The starting design is a helical minibinder of 76 residues that rests its second and fourth helices against a DUF3253 domain-containing protein from Alphaproteobacteria.

Target sequence: MADGSKTECRTPTPGRDGATRIPTWKFDALRAAILDAVGAAGGTGLPFADLPAEVATRLDDTLRAKLGSVSWHTTTVKLELEVRGELARLPGSGPQRLVLA

Starting binder sequence: MSLEEKLKELVKKYPKNKEIIQGIGDMLEVEMGLSEEQAEKVLDKVLEDKPYDFNNPKEITEMFKKGIEYAKEIIN

The predicted pose of the binder on its target:
């Protein structure tokens, strides 16, 4: 049985210290849902504004009940994926549009 | 007051919810691409709507959703 390991989620924002740590099972589920949602949007990119709703549709009811806030976790994990280089944003100002890196 | 100062004051008021508070700040500035001034105004508007319970996951989700909506309005 896997233990309660946690995954560090960093932010690209300068001046905000400390990494957020979430259970690895939450991180893994959110990573899979985020990458699937962004991948489905293709090269035109997925607007960040749509990401939490798209992620919610990719989580089953049991997982959603255990997860807590889908929006906060989506934002938290998405930032780490960007730091890792697994996601990228299209060039431009204003709200991000996301593509796979 | 800058967004960073406002976030620090919120963390002082709700020290157990630092990650939630910093998360909405990151969402507004980084994800929605708002200037610090714009993000501060959106955060004010969100917090004027209701006294969100930072320990209630559904209220956190609603708060983030409203932040996105207001950010869209301020950009266009």
């Amino acid at each position: 049985m896997a233990d309660g390991s946690k995954t560090e989620c960093r932010t690209p924002t300068p001046g905000r210290d400390g990494a957020t740590r979430i259970p690895t099972w939450k991180f893994d589920a959110l990573r899979a849902a985020i990458l699937d949602a962004v991948g489905a949007a293709g090269g035109t990119g997925l607007p960040f504004a749509d990401l939490p709703a798209e992620v919610a549709t990719r989580l089953d009811d049991t997982l959603r009940a255990k997860l807590g806030s889908v929006s906060w976790h989506t934002t938290t994990v998405k930032l780490e994926l960007e730091v890792r280089g697994e996601l990228a944003r299209l060039p431009g100002s204003g709200p991000q549009r996301l593509v796979l890196a | 007051m800058s967004l960073e100062e406002k976030l620090k004051e919120l963390v002082k008021k709700y020290p157990k919810n630092k990650e939630i508070i910093q998360g909405i700040g990151d969402m507004l500035e980084v994800e929605m691409g708002l200037s610090e001034e714009q993000a501060e105004k959106v955060l004010d508007k969100v917090l004027e709507d209701k006294p969100y319970d930072f320990n209630n996951p559904k209220e956190i989700t609603e708060m983030f959703k409203k932040g996105i909506e207001y950010a869209k309005e301020i950009i266009n």

Binder helix 2 runs from target W72 past T75 and L79 to Q96, while helix 4 covers the target's G68 to W72 segment and reaches its F48 and A49. Each design below is made from, and compared with, the best so far, called the parent. Mutations always refer to the binder. Every structure, and every gain, loss or lack of change in binding, comes from computation rather than measurement.

D26F is predicted to bind much more weakly. The parent's aspartate, on helix 2, hydrogen-bonds to target T11 and T13 and forms a salt bridge with target R16. The mutant has no reliable modelled position, but a rigid, nonpolar ring plausibly suits this polar patch poorly.

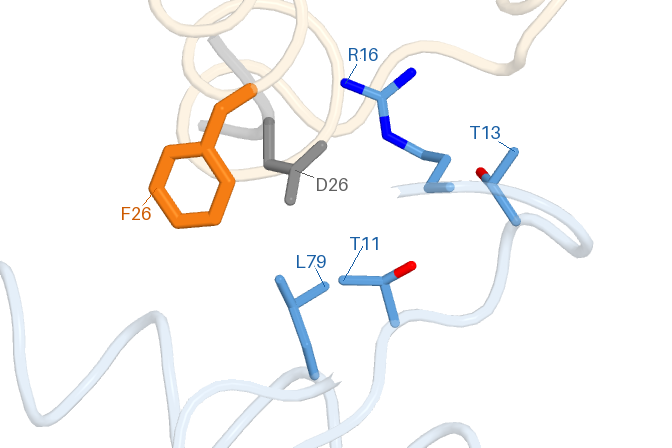
D26F, with the old side chain in gray, the new one in orange, and target T11, T13, R16 and L79 in blue. These views use one predicted model apiece and draw its polar contacts as dashes; a bond that most other predictions lack is treated as absent in the text.

G33Y+I60T is predicted to destabilize the complex greatly. The binder's loop glycine grazes target G94 and P95, and its I60, on helix 4, leans on target S69. Tyrosine may crowd the loop, or threonine may offer too little nonpolar surface; the two effects cannot be separated.

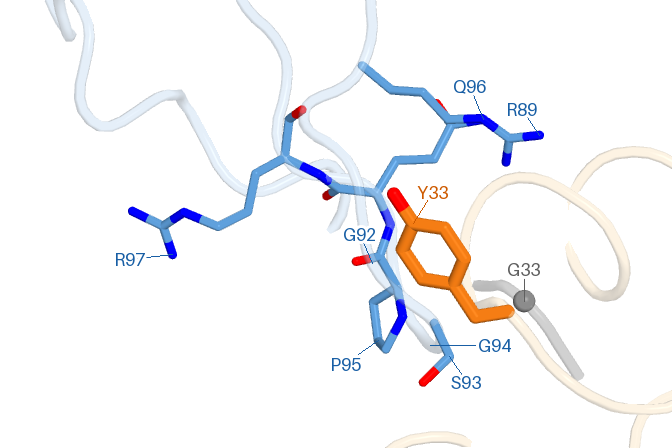
G33Y overlaid on the parent's pose, near target G94, P95 and Q96.

With E31I+G33W, predicted binding is far weaker. Binder E31, near the end of helix 2, lies against target F48 and L79 and pairs with the positive charge of target K78. Isoleucine cannot form that salt bridge, and tryptophan adds bulk to the neighboring loop.

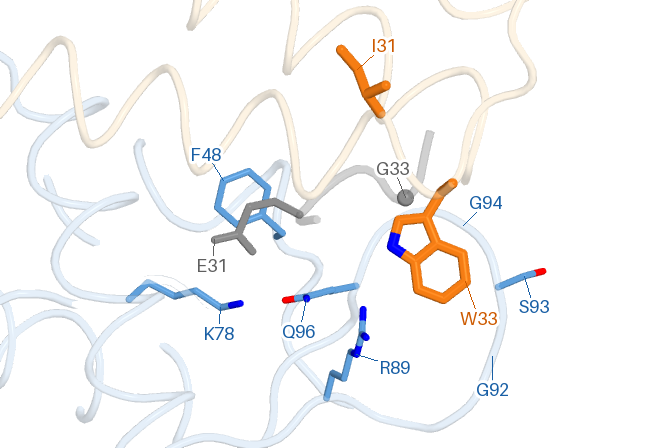
E31I+G33W placed on the parent's pose, beside target F48, K78, G94 and Q96.

E31I alone is also predicted to bind much more weakly, so the tryptophan is not needed for a large loss. Although target F48 and L79 are hydrophobic, a branched nonpolar side chain seems a poor substitute for an acid next to target K78.

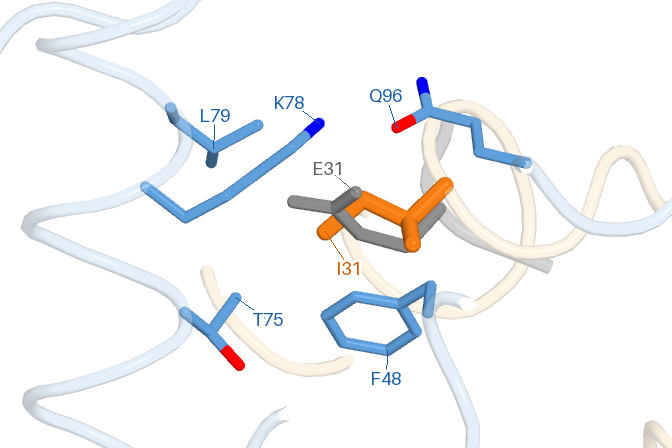
E31I superimposed on the parent, among target F48, K78 and L79.

L7M+I75A is predicted to destabilize the complex severely. Binder L7, on helix 1, only brushes target R16, whereas I75, at the end of helix 4, sits against target P95. Alanine would shrink that hydrophobic contact, though either mutation could also disturb the binder's own packing.

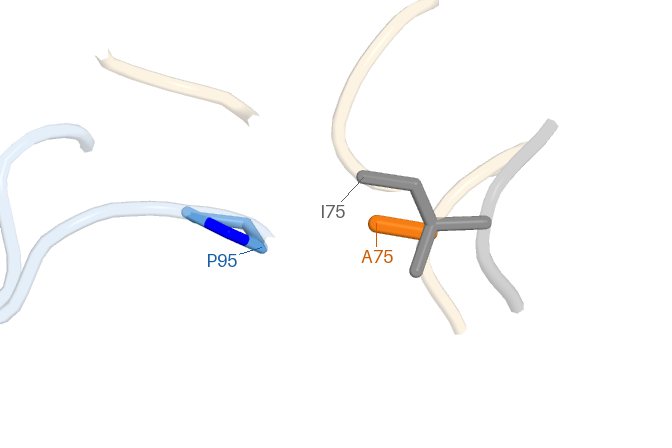
I75A overlaid on the parent's pose, next to target P95.

For E19K+M32E, the prediction is much weaker binding. On helix 2, the parent's E19 touches target T20 and makes a hydrogen bond involving the backbone with target W72, while M32 nestles against target F48 and P95. Reversing the first charge and putting a new one against nonpolar rings could both be costly.

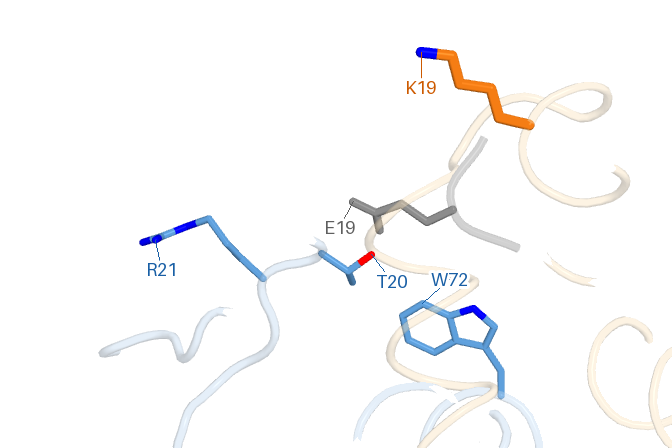
E19K placed on the parent's pose, with target T20, R21 and W72.

E19D+M32L is predicted to bind far more weakly too. Both mutations keep the chemical class but shorten the reach, toward target T20 and W72 in one case and target F48 and P95 in the other. Length or shape therefore seems to matter at one or both positions.

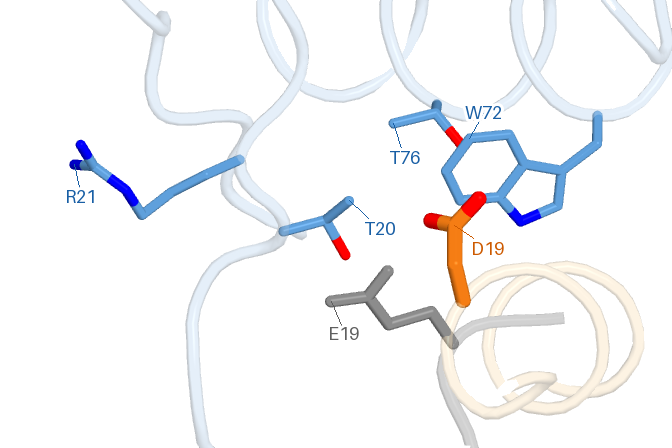
E19D superimposed on the parent, near target T20, R21, W72 and T76.

K72I is predicted to destabilize the complex, though less severely. This lysine on binder helix 4 makes only glancing contact with target A49, and the mutant cannot be placed with confidence. The contacts do not explain the loss.

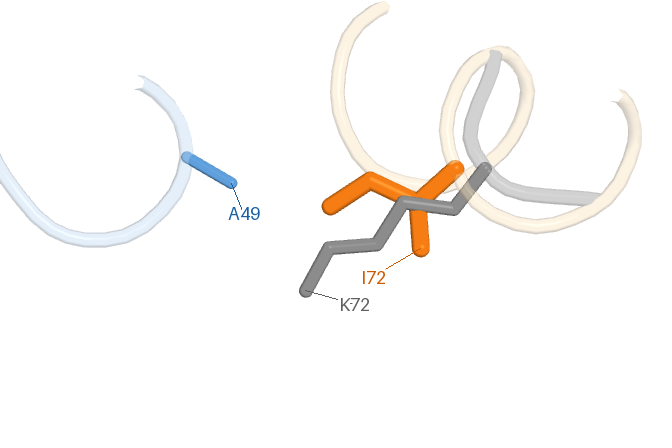
K72I overlaid on the parent's pose, beside target A49.

E31K+T61H is predicted to bind much more weakly. Lysine replaces the acid facing target K78 with a like charge. On helix 4, histidine puts a bulkier ring where threonine hydrogen-bonds to target S69 and touches target S71. Either could be responsible.

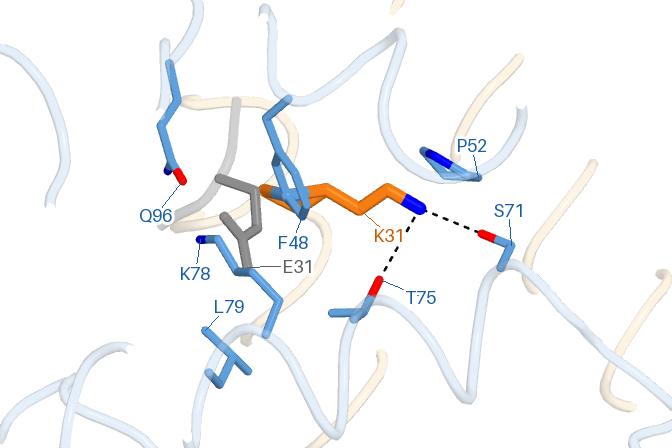
E31K among target F48, T75, K78 and L79.

E31G+F64L weakens predicted binding. Glycine removes the side chain that pairs with target K78 and tends to loosen helices. Leucine replaces the helix 4 ring that lies on target S71, W72 and T75. Why this pair costs less than E31I alone is unclear from the contacts.

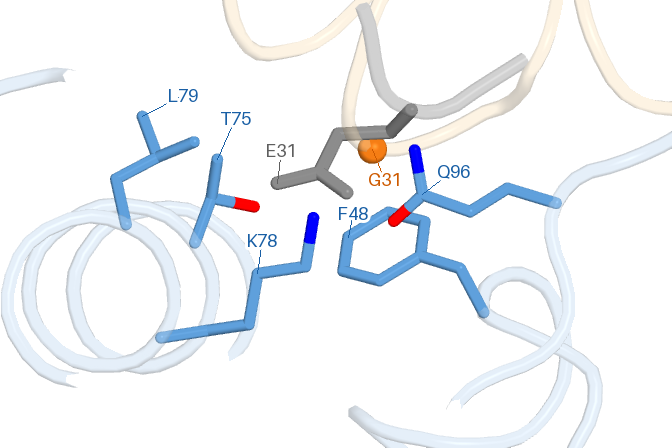
E31G with target F48, K78, L79 and Q96.

E31R is predicted to destabilize the complex greatly. The parent's glutamate is close to target E82, so a positive charge might seem attractive here. The result suggests that the salt bridge to target K78 matters more than relieving that repulsion, although arginine's size may also count against it.

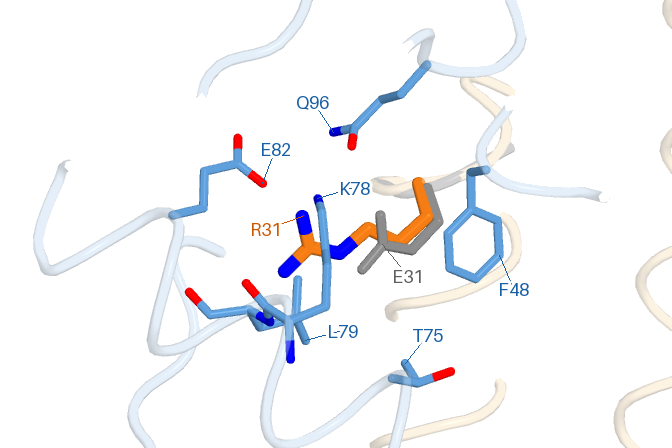
E31R placed on the parent's pose, near target F48, K78 and E82.

With M32V, the binder is predicted to bind far more weakly. Methionine's long, flexible side chain reaches both target F48 and P95. Valine is probably too short to do so, and its branching close to the backbone is less favorable in a helix.

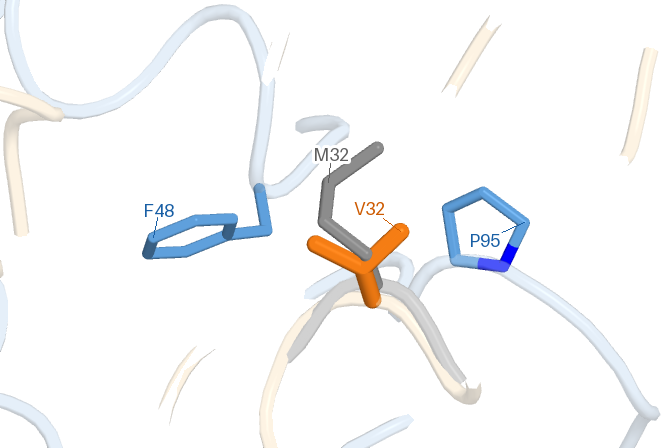
M32V superimposed on the parent, beside target F48 and P95.

E31D+T61D is predicted to bind much more tightly. Binder D31 gives up contact with target L79 but keeps the salt bridge to K78, the contact with F48 and the backbone hydrogen bond to Q96. Binder D61 retains the hydrogen bond to target S69 and adds others to the target's S71 side chain and the backbone of V70 and S71. These residues begin a target helix, where exposed backbone NH groups typically welcome a carboxylate. That is a plausible source of the gain, but neither mutation is tested alone. This design becomes the parent, and both aspartates carry forward.

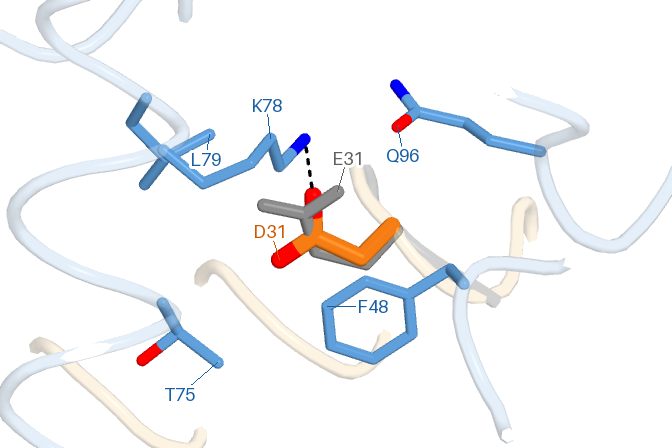
E31D among target F48, K78, L79 and Q96.

D31K+M32Y is predicted to destabilize the new complex severely. Lysine would turn the attraction to target K78 into repulsion, and a rigid tyrosine may not fit where methionine meets target F48 and P95. With no trustworthy model of the mutant complex, both explanations remain inferences.

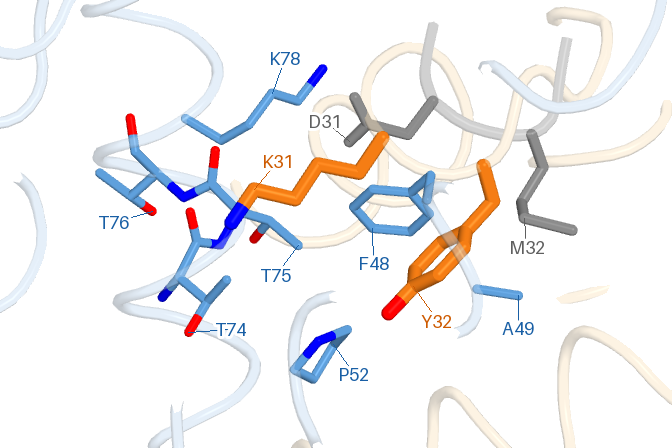
D31K+M32Y overlaid on the parent's pose, near target F48, A49, T75 and K78.

D26R is predicted to stabilize the complex. The aspartate's hydrogen bonds to target T11 and T13 and its salt bridge to target R16 disappear, and arginine lies against target T11 and L79. Elsewhere, binder E19 now hydrogen-bonds to target T20, V30 shifts from target L79 to T13, and D61 gains contact with target V70, while binder E4 loses its salt bridge to target R16. Unlike phenylalanine, tried on the earlier parent, arginine combines a flexible nonpolar stem with a polar tip, which may suit this mixed surface. The contacts only partly explain the gain. D26R joins E31D+T61D in the parent.

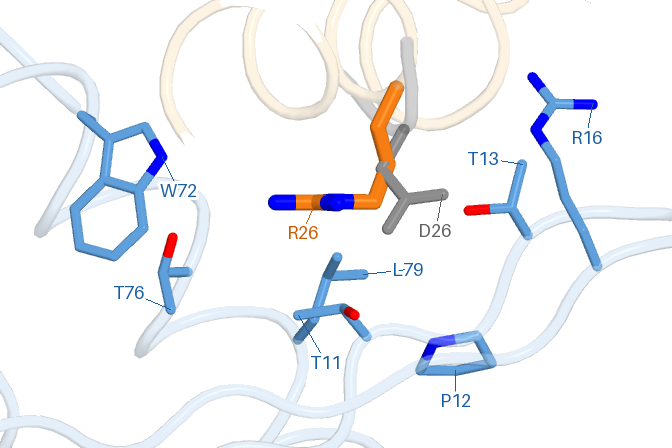
D26R with target T11, T13, R16 and L79.

F64T is predicted to bind much more weakly. The parent's ring rests on target S71 and W72, but threonine reaches only S71. Binder V30 also loses its contact with target T13 and its backbone hydrogen bond to target Q96. New contacts, including a salt bridge from binder R26 to target D17, apparently cannot make up for these losses.

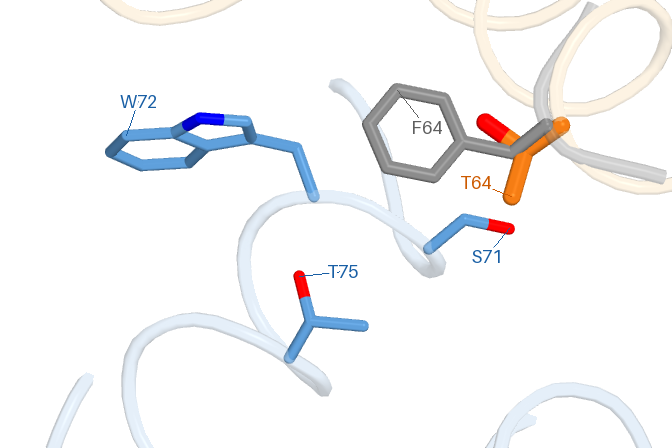
F64T beside target S71, W72 and T75.

E4W leaves predicted binding essentially unchanged. On helix 1, the glutamate hardly reaches target R16, whereas tryptophan lies against both target T13 and R16. However, binder E29 loses its salt bridge to target R16, and binder V30 its hydrogen bond to target Q96. Gains and losses may cancel, and the parent keeps E4.

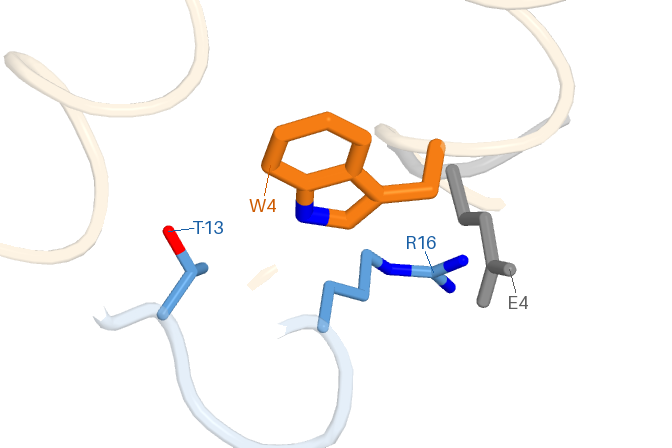
E4W next to target T13 and R16.

E19R+D61L is predicted to destabilize the complex greatly. Arginine reverses the charge of a residue that hydrogen-bonds with target T20 and W72. Leucine's side chain can make none of the aspartate's hydrogen bonds to target S69, V70 and S71. Both changes could contribute, in unknown shares.

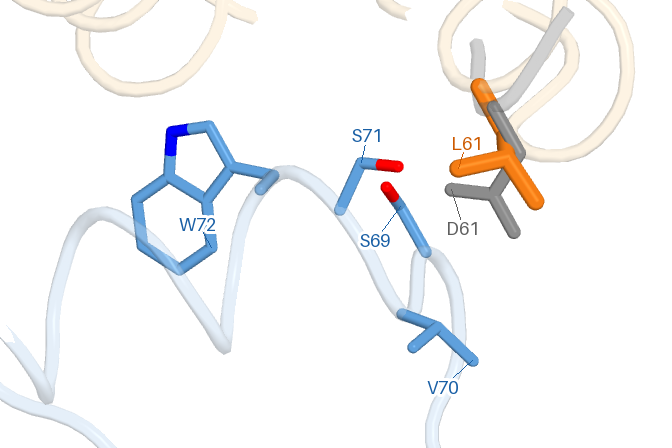
D61L superimposed on the parent, near target S69, V70, S71 and W72.

The best design overall is D26R+E31D+T61D. Its interface is modelled with confidence, and it is predicted to bind much more tightly than the starting design.

Final binder sequence: MSLEEKLKELVKKYPKNKEIIQGIGRMLEVDMGLSEEQAEKVLDKVLEDKPYDFNNPKEIDEMFKKGIEYAKEIIN

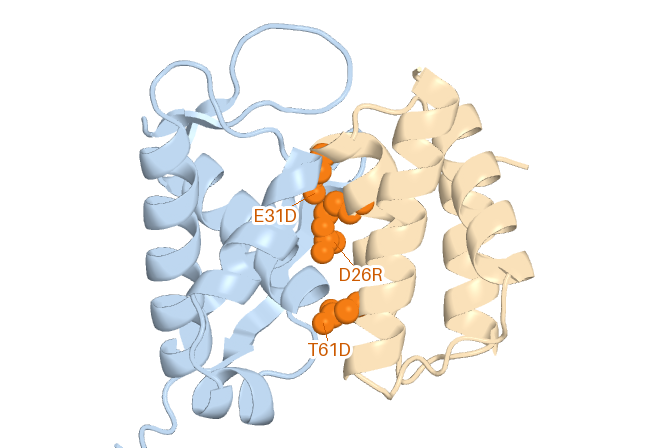
The final complex, with the target in pale blue, the binder in pale orange and the side chains of D26R, E31D and T61D as orange spheres.

The predictions favor a binder with two well-placed acids: one at position 31 facing target K78, and one at 61 hydrogen-bonding to target S69 through S71. Aspartate at both is the best combination tried. They also favor methionine at 32 against target F48 and P95, phenylalanine at 64 against target W72 and, alongside the two aspartates, arginine at 26 against target T11 and L79. Binder E19, G33, I60 and I75 are sensible to keep, though they are changed only in paired mutations. Binder I20, M27 and I68 supply further hydrophobic contacts whose importance is untested.

The predictions disfavor a positive charge or isoleucine at binder position 31, phenylalanine at 26, and short, branched replacements at 32 or 64. Extra bulk at the edge, as at position 4, brings no expected benefit, so a new contact is best weighed against what the rest of the interface gives up.